# Fitting a minibinder to the strands of a thioesterase

The surface this binder covers belongs to a thioesterase from Hyphomicrobiales. It consists mainly of an N-terminal loop, the strand that follows it and a neighboring strand, and it offers exposed backbone, small hydrophobic patches and several charged side chains.

Target sequence: MDATRKFATMVTDDLIDGYGHMNMVHYLAAFSKAADLRLDASIRLSPDGSMTSGLVTAEARVAYKKEAMRGDNLLLTTWIADLDEKRVHVAQTMVRGDGTLLSTAEQLFLNFNLLSRRVEPFLPDVLAELGRGVEADSGKFDPGIVSRRMGISRIV

The starting minibinder, 83 residues long: SDEKADELADKLMKKMDEMSKELKENFPDQMDKSPSLEVPAREDGSGQPEAKIKIETDNPDMNELVKETHEELEDIVEEEKNQ

In silico complex, binder last:
Amino acid sequence: MDATRKFATMVTDDLIDGYGHMNMVHYLAAFSKAADLRLDASIRLSPDGSMTSGLVTAEARVAYKKEAMRGDNLLLTTWIADLDEKRVHVAQTMVRGDGTLLSTAEQLFLNFNLLSRRVEPFLPDVLAELGRGVEADSGKFDPGIVSRRMGISRIV
Amino acid sequence: SDEKADELADKLMKKMDEMSKELKENFPDQMDKSPSLEVPAREDGSGQPEAKIKIETDNPDMNELVKETHEELEDIVEEEKNQ
């Protein structure tokens, strides 16, 4: 199963606000497309070849570090940071063509059964494929990108 | 391998930057559909990287630049497969 870790795209004029900068909502849209590319190849195959489940977003966090400008080329990278029986957590970067880090993101997805309309465990072969993705991506991303908790931190 | 896919992505990004500079120089007030690039991390029996190159424009004045860039991107992908 092939999964796309890298996704390159250009900032077109329709993504730009009145100051020539990419609007913050379009950062998340790009990260969502990149996550789809990373995860769709991994989870669209069931044992019988039919799609019986999909991923729904539970949380997303975007850190905006530098602005993307009209005509910038963006390279987005998506790593599988963590996994359990019904959830997958990704870490993401957005880099301009000159190597500048523009943004980071993390997203938490839940496996959603399309027939029962419930969050359910991944099918075993999907879970195994995602587990191989966690192993492949281990040590490949800055762990500071991922946060298990958004909001006000408390002492444990 | 992940290194071959990363190297391919870097080379494709550099070529896209060259196109963006030429667009800015030659068509500063015009916008086109953004190119999109996919770099699948897969092993096809030989471990070759692959990319699906999609680059389009609806501005006829840009057709030659886009076509040349598309061909150069395809050449980069093909060269990387032969390494």
């Amino acid at each position: 199963m092939d999964a796309t870790r890298k996704f390159a795209t250009m900032v077109t004029d329709d993504l730009i606000d009145g100051y020539g900068h990419m609007n913050m909502v379009h950062y998340l849209a790009a990260f969502s497309k990149a996550a789809d590319l990373r995860l769709d190849a991994s989870i669209r195959l069931s044992p019988d070849g039919s799609m019986t489940s999909g991923l729904v977003t539970a949380e997303a966090r975007v850190a905006y570090k530098k602005e993307a400008m009209r005509g910038d080329n963006l390279l987005l990278t998506t790593w599988i940071a963590d996994l359990d029986e019904k959830r997958v957590h990704v870490a993401q970067t957005m880099v301009r063509g000159d190597g500048t880090l523009l943004s980071t993101a993390e997203q938490l997805f839940l496996n959603f059964n399309l027939l029962s309309r419930r969050v359910e465990p991944f099918l075993p072969d999907v879970l195994a494929e995602l587990g191989r993705g966690v192993e492949a991506d281990s040590g490949k991303f800055d762990p500071g990108i991922v946060s298990r908790r958004m909001g006000i931190s408390r002492i444990v | 391998s992940d290194e071959k896919a990363d190297e391919l992505a870097d080379k494709l990004m550099k070529k896209m930057d060259e196109m963006s500079k030429e667009l800015k120089e030659n068509f500063p007030d015009q916008m086109d559909k953004s190119p999109s690039l996919e770099v699948p991390a897969r092993e096809d029996g030989s471990g070759q990287p692959e990319a699906k190159i999609k680059i389009e424009t609806d501005n006829p004045d840009m057709n030659e630049l886009v076509k040349e860039t598309h061909e150069e991107l395809e050449d980069i992908v093909e060269e990387e497969k032969n390494q």

The binder's first helix lays M13 and M16 against the target's strands, while its D2 and D6 form salt bridges with basic target residues. The binder's first strand pairs with the target's backbone through L37, V39 and A41, and the loop leading into it reaches the target's M10 and R70.

Each candidate is compared with the parent sequence, meaning the best design up to that point, and mutations always refer to the binder. The structures and binding effects may be plausible, but all are computed and none is measured.

## 1. P35H

P35H is predicted to diminish binding. In the parent sequence, this loop proline rests against the target's M10. Histidine is more polar and leaves the backbone freer, which may unsettle that contact, although the candidate cannot be placed reliably on the target.

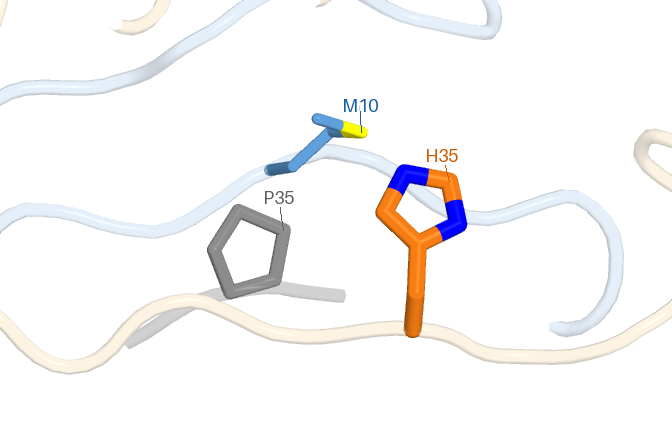
P35H overlaid on the parent's pose near target M10, with the old side chain gray, the new one orange and target residues blue. Each close-up shows one of several predicted models, with close polar atoms joined by dashes; the text follows the consensus of the predictions, so the two can differ.

## 2. M13E

M13E is expected to hurt binding badly. The helix methionine lies across the target's N73, L74 and L75, and no dependable complex emerges with glutamate. A charge is probably costly to bury against this largely nonpolar patch.

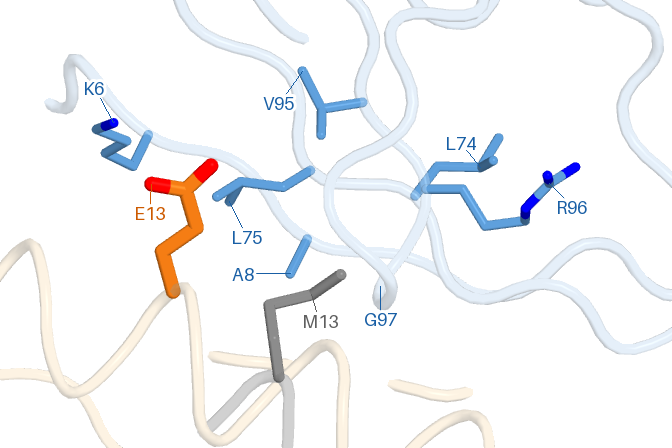
M13E overlaid on the parent's pose, with target residues including A8, L74 and L75.

## 3. M16A + K33A

With M16A + K33A, the design is predicted to bind worse. The binder's M16, in the helix, contacts target A8, T9 and N73, whereas its loop residue K33 only grazes target T12. Losing the methionine's bulk is the likelier cause, but the mutations come together and the new arrangement is uncertain.

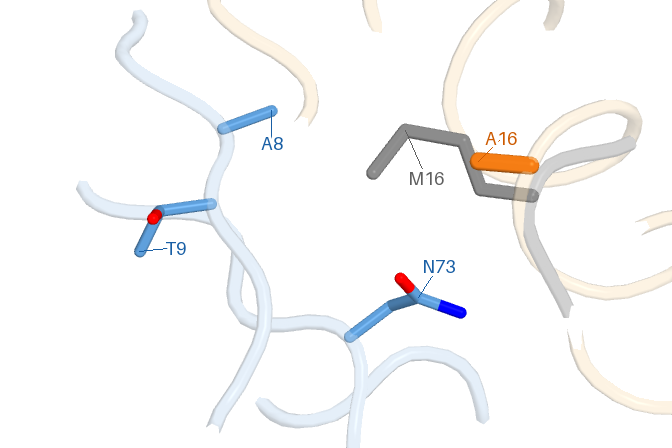
M16A beside target A8, T9 and N73.

## 4. D2P + L37F

D2P + L37F is predicted to be harmful. The binder's D2 forms salt bridges with target R5 and K140, which proline cannot do. On the binder's strand, L37 touches target A8 and pairs with its backbone, where a phenyl ring may be too bulky. Either change could be responsible, and there is no trustworthy structure to consult.

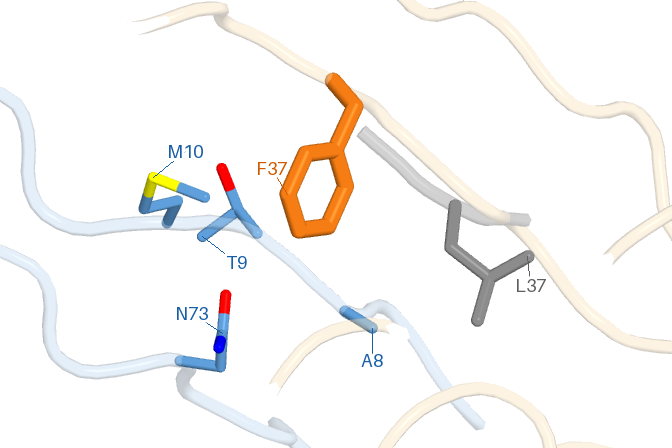
L37F overlaid on the parent's pose near target A8, T9, M10 and N73.

## 5. V39S

V39S is predicted to diminish binding sharply. The binder's V39 hydrogen bonds to target K6, backbone to backbone. Serine has the same backbone atoms but favors strands less than the branched, hydrophobic valine does. A less stable strand is a reasonable guess, though the candidate's position remains unresolved.

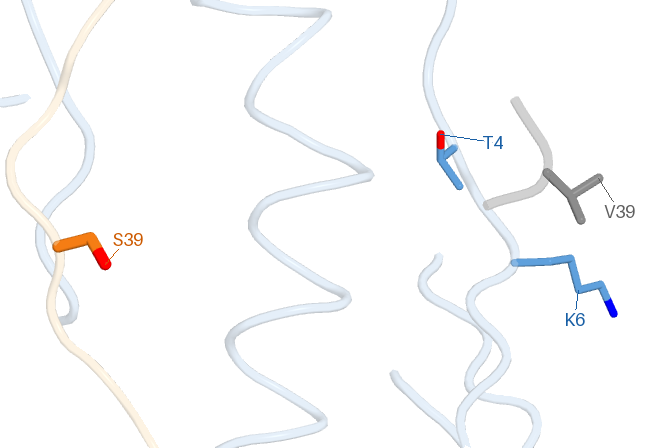
V39S overlaid on the parent's pose beside target T4 and K6.

## 6. A9L + M13E

A9L + M13E is predicted to bind far worse. In the binder's helix, A9 sits against target K6, one turn from M13 and its patch around target L75. The candidate has no convincing placement. Since M13E alone is already very damaging, the result says little about the leucine.

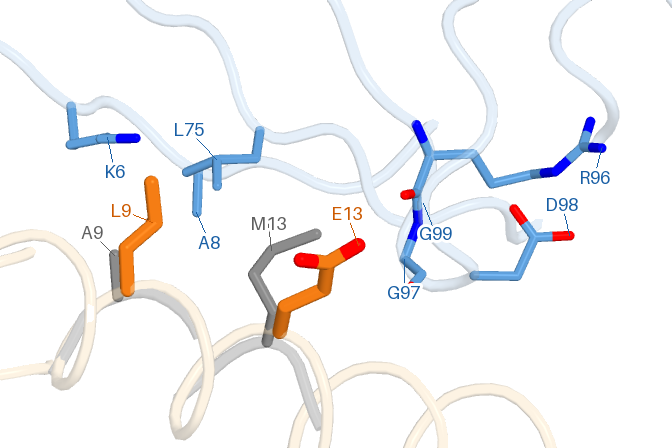
A9L + M13E overlaid on the parent's pose, with target residues including K6, A8 and L75.

## 7. M16S + V39Q

M16S + V39Q is expected to hurt a great deal. Serine removes most of the helix side chain that meets target A8, T9 and N73, and glutamine replaces the strand valine paired with target K6. Making both sites polar may weaken helix and strand contacts together, but the modelled complex is unreliable and the effects cannot be separated.

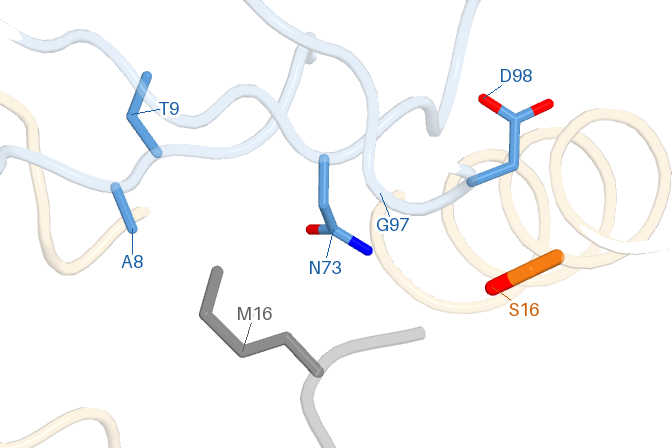
M16S overlaid on the parent's pose, with target residues including A8, T9 and N73.

## 8. L37V + R42K

L37V + R42K is predicted to boost binding. Where the binder's L37 pairs with target A8, V37 hydrogen bonds through its backbone to target T9 and M10 and nestles against that methionine. Farther along, K42 rests on target T4, replacing the arginine's faint contact with target D2.

The new partners suggest that the strand has slid along the target, perhaps helped by valine's preference for an extended backbone. Neither mutation can take sole credit, and both enter the parent sequence.

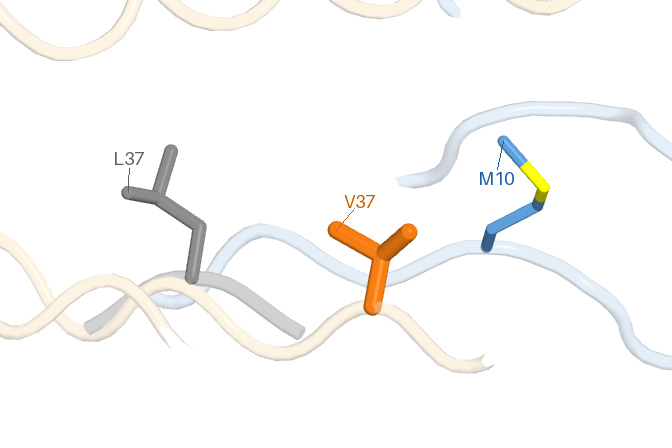
L37V beside target M10, with the previous binder overlaid on the new pose.

## 9. E43R

The E43R candidate is predicted to bind worse. This strand glutamate only brushes target M1 and D2. Arginine likewise skims target D2, and the binder's M31 gains a contact with target R70. These contacts do not explain the loss, although a positive charge may be unwelcome near target R5.

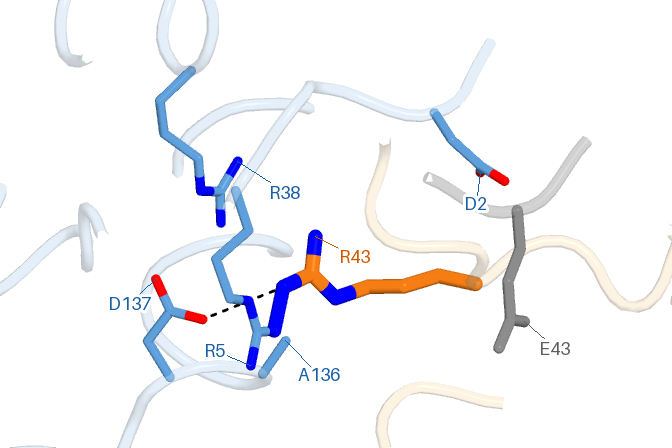
E43R with target residues including D2 and R5, the previous binder overlaid on the new pose.

## 10. D2E

D2E is predicted to leave binding about the same. At the start of the binder's helix, glutamate keeps the salt bridges to target R5 and K140. It adds packing against R5 but also approaches the target's negatively charged D137, so small effects may cancel. The parent sequence keeps aspartate.

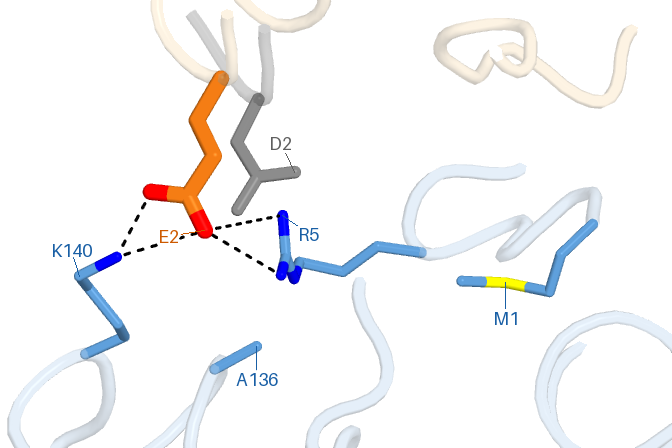
D2E among target M1, R5, A136 and K140.

## 11. S34L

S34L is expected to help greatly. In the parent sequence, this loop serine hardly reaches target T12 and R70, whereas leucine settles against R70. Arginine has a hydrocarbon stem beneath its charged tip, and covering such a surface with a larger nonpolar side chain plausibly explains the gain. S34L is carried forward.

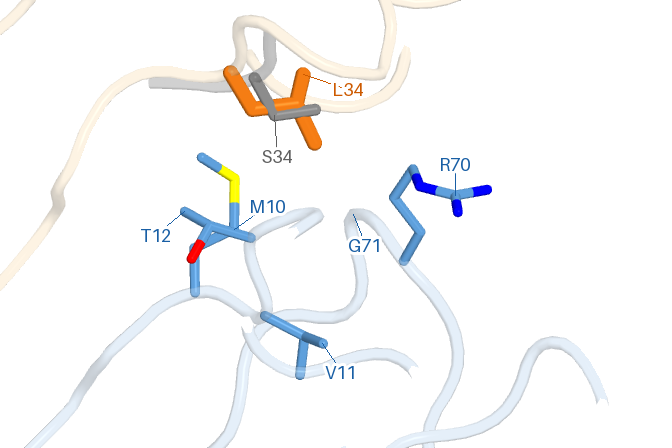
S34L with target M10, V11, T12, R70 and G71.

## 12. S36K

S36K is predicted to be harmless but brings no real gain. The strand serine only skims target T12, and lysine makes similarly slight contact with target T12 and D14, without a salt bridge. A backbone hydrogen bond from binder G45 to target D2 disappears at little apparent cost. Serine stays.

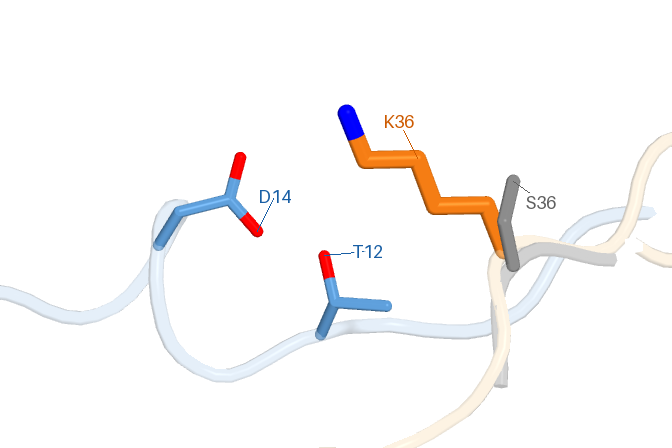
S36K beside target T12 and D14.

## 13. K42R

Restoring arginine with K42R makes little difference to predicted binding. The strand side chain trades contact with target T4 for target D2, and binder G45 again loses its hydrogen bond. Either long, basic residue seems acceptable, hinting that valine matters more in candidate 8. The parent sequence retains lysine.

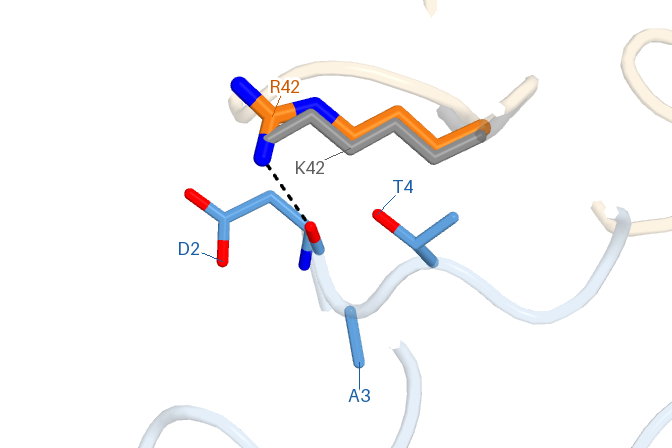
K42R alongside target D2, A3 and T4.

## 14. D2E

D2E, now in a parent sequence containing L34, is again expected to be neutral. The salt bridges to target R5 and K140 persist, and binder K42 gains one with the target's own D2. Charge appears to matter more than length at this helix position, and the mutation is not kept.

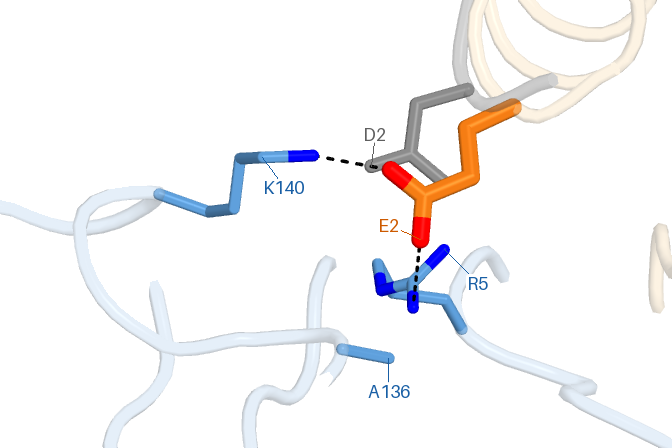
D2E with target R5, A136 and K140.

## 15. M19L + A41G

M19L + A41G is predicted to be very harmful. Leucine preserves the helix's contact with target M10, and glycine preserves backbone pairing with target K6. Elsewhere, however, binder D32, P40 and G45 lose their respective contacts with target D13, F7 and D2. Glycine may loosen the strand, or the branched leucine may shift the helix; this pair cannot distinguish the two.

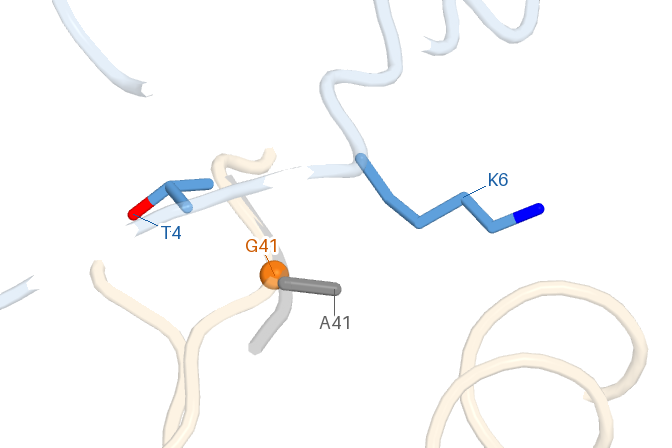
A41G beside target T4 and K6.

## 16. D32Y

D32Y is predicted to diminish binding substantially. The loop aspartate touches target D13, while tyrosine lies against target R70 instead, and binder G45 loses its bond to target D2. That bond also vanishes in neutral candidates, so a likelier explanation is that the large ring disturbs the loop where binder L34 already meets R70.

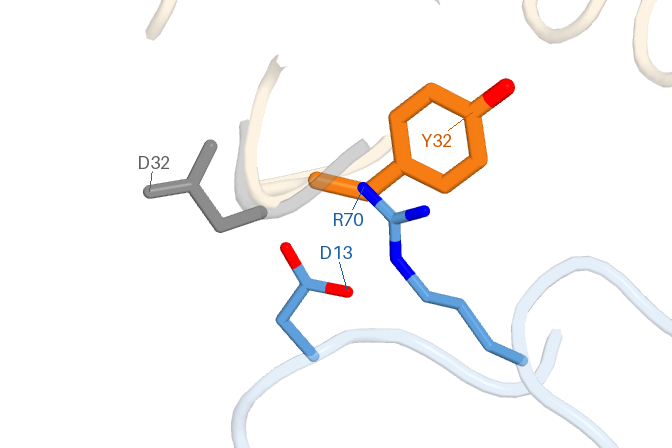
D32Y with target D13 and R70.

## 17. V37S + D44E

With V37S + D44E, the design is predicted to bind far worse. The binder's V37 contacts target M10 and hydrogen bonds to T9, whereas its D44 scarcely meets target D2. Losing a hydrophobic, strand-favoring valine is the stronger suspect, but it is not tested alone and the candidate has no credible docked structure.

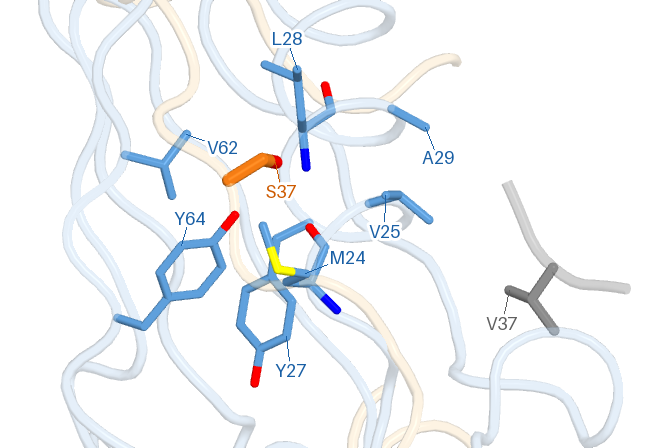
V37S overlaid on the parent's pose, with target residues including M24, V25, Y27 and L28.

## 18. A5L

A5L is predicted to be helpful. The helix alanine only just reaches target K6, while leucine lies against both R5 and K6, probably covering their hydrocarbon stems. Target R5 also gains a backbone hydrogen bond with binder A41 and a salt bridge with binder E43, although binder P40 loses contact with target F7. A5L joins the parent sequence.

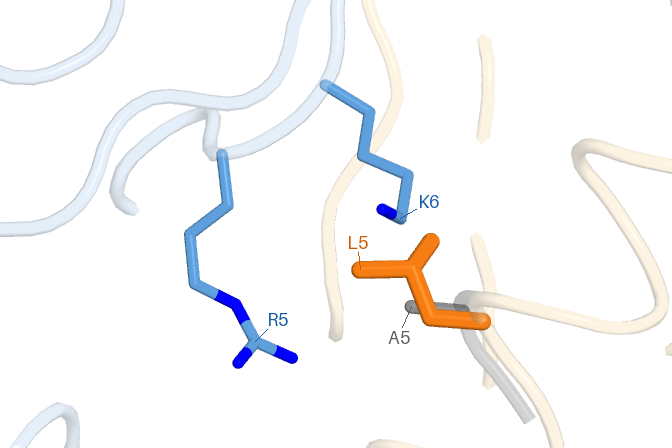
A5L beside target R5 and K6.

## What this target wants from a binder

The best design in the series is candidate 18, which carries A5L + S34L + L37V + R42K and is predicted to bind far better than the starting design.

Its sequence: SDEKLDELADKLMKKMDEMSKELKENFPDQMDKLPSVEVPAKEDGSGQPEAKIKIETDNPDMNELVKETHEELEDIVEEEKNQ

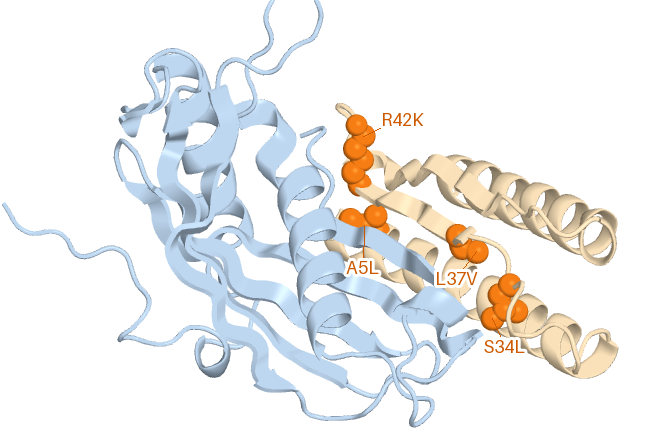
The final complex, with the target pale blue, the binder pale orange and side chains that differ from the start as orange spheres.

The predictions favor a firm strand running along the target's N-terminal backbone. Binder V37 hydrogen bonds to target T9, V39 to target A8, and A41 to target R5 and K6. Valine suits positions 37 and 39, either lysine or arginine serves at 42, and glutamate is preferred to arginine at 43, within reach of target R5.

On the helix, they favor hydrophobic side chains flanked by polar ones. Binder M13 covers target N73 to L75, and M16 covers target A8, T9 and N73. On one side, binder D17 and S20 hydrogen bond to target N73. On the other, acidic residues at binder positions 2 and 6 meet the target's R5, K140 and K6. The target's basic residues also offer packing surface, used by leucine at binder position 5 against R5 and K6 and, with the larger predicted benefit, at loop position 34 against R70 and M10.

The clearest things to avoid are glutamate at binder position 13, serine at 39 and tyrosine at 32, followed by histidine at 35 and arginine at 43. Small residues at 16, serine at 37, glycine at 41 and proline at 2 also look unfavorable in the predictions, though that evidence comes only from paired mutations.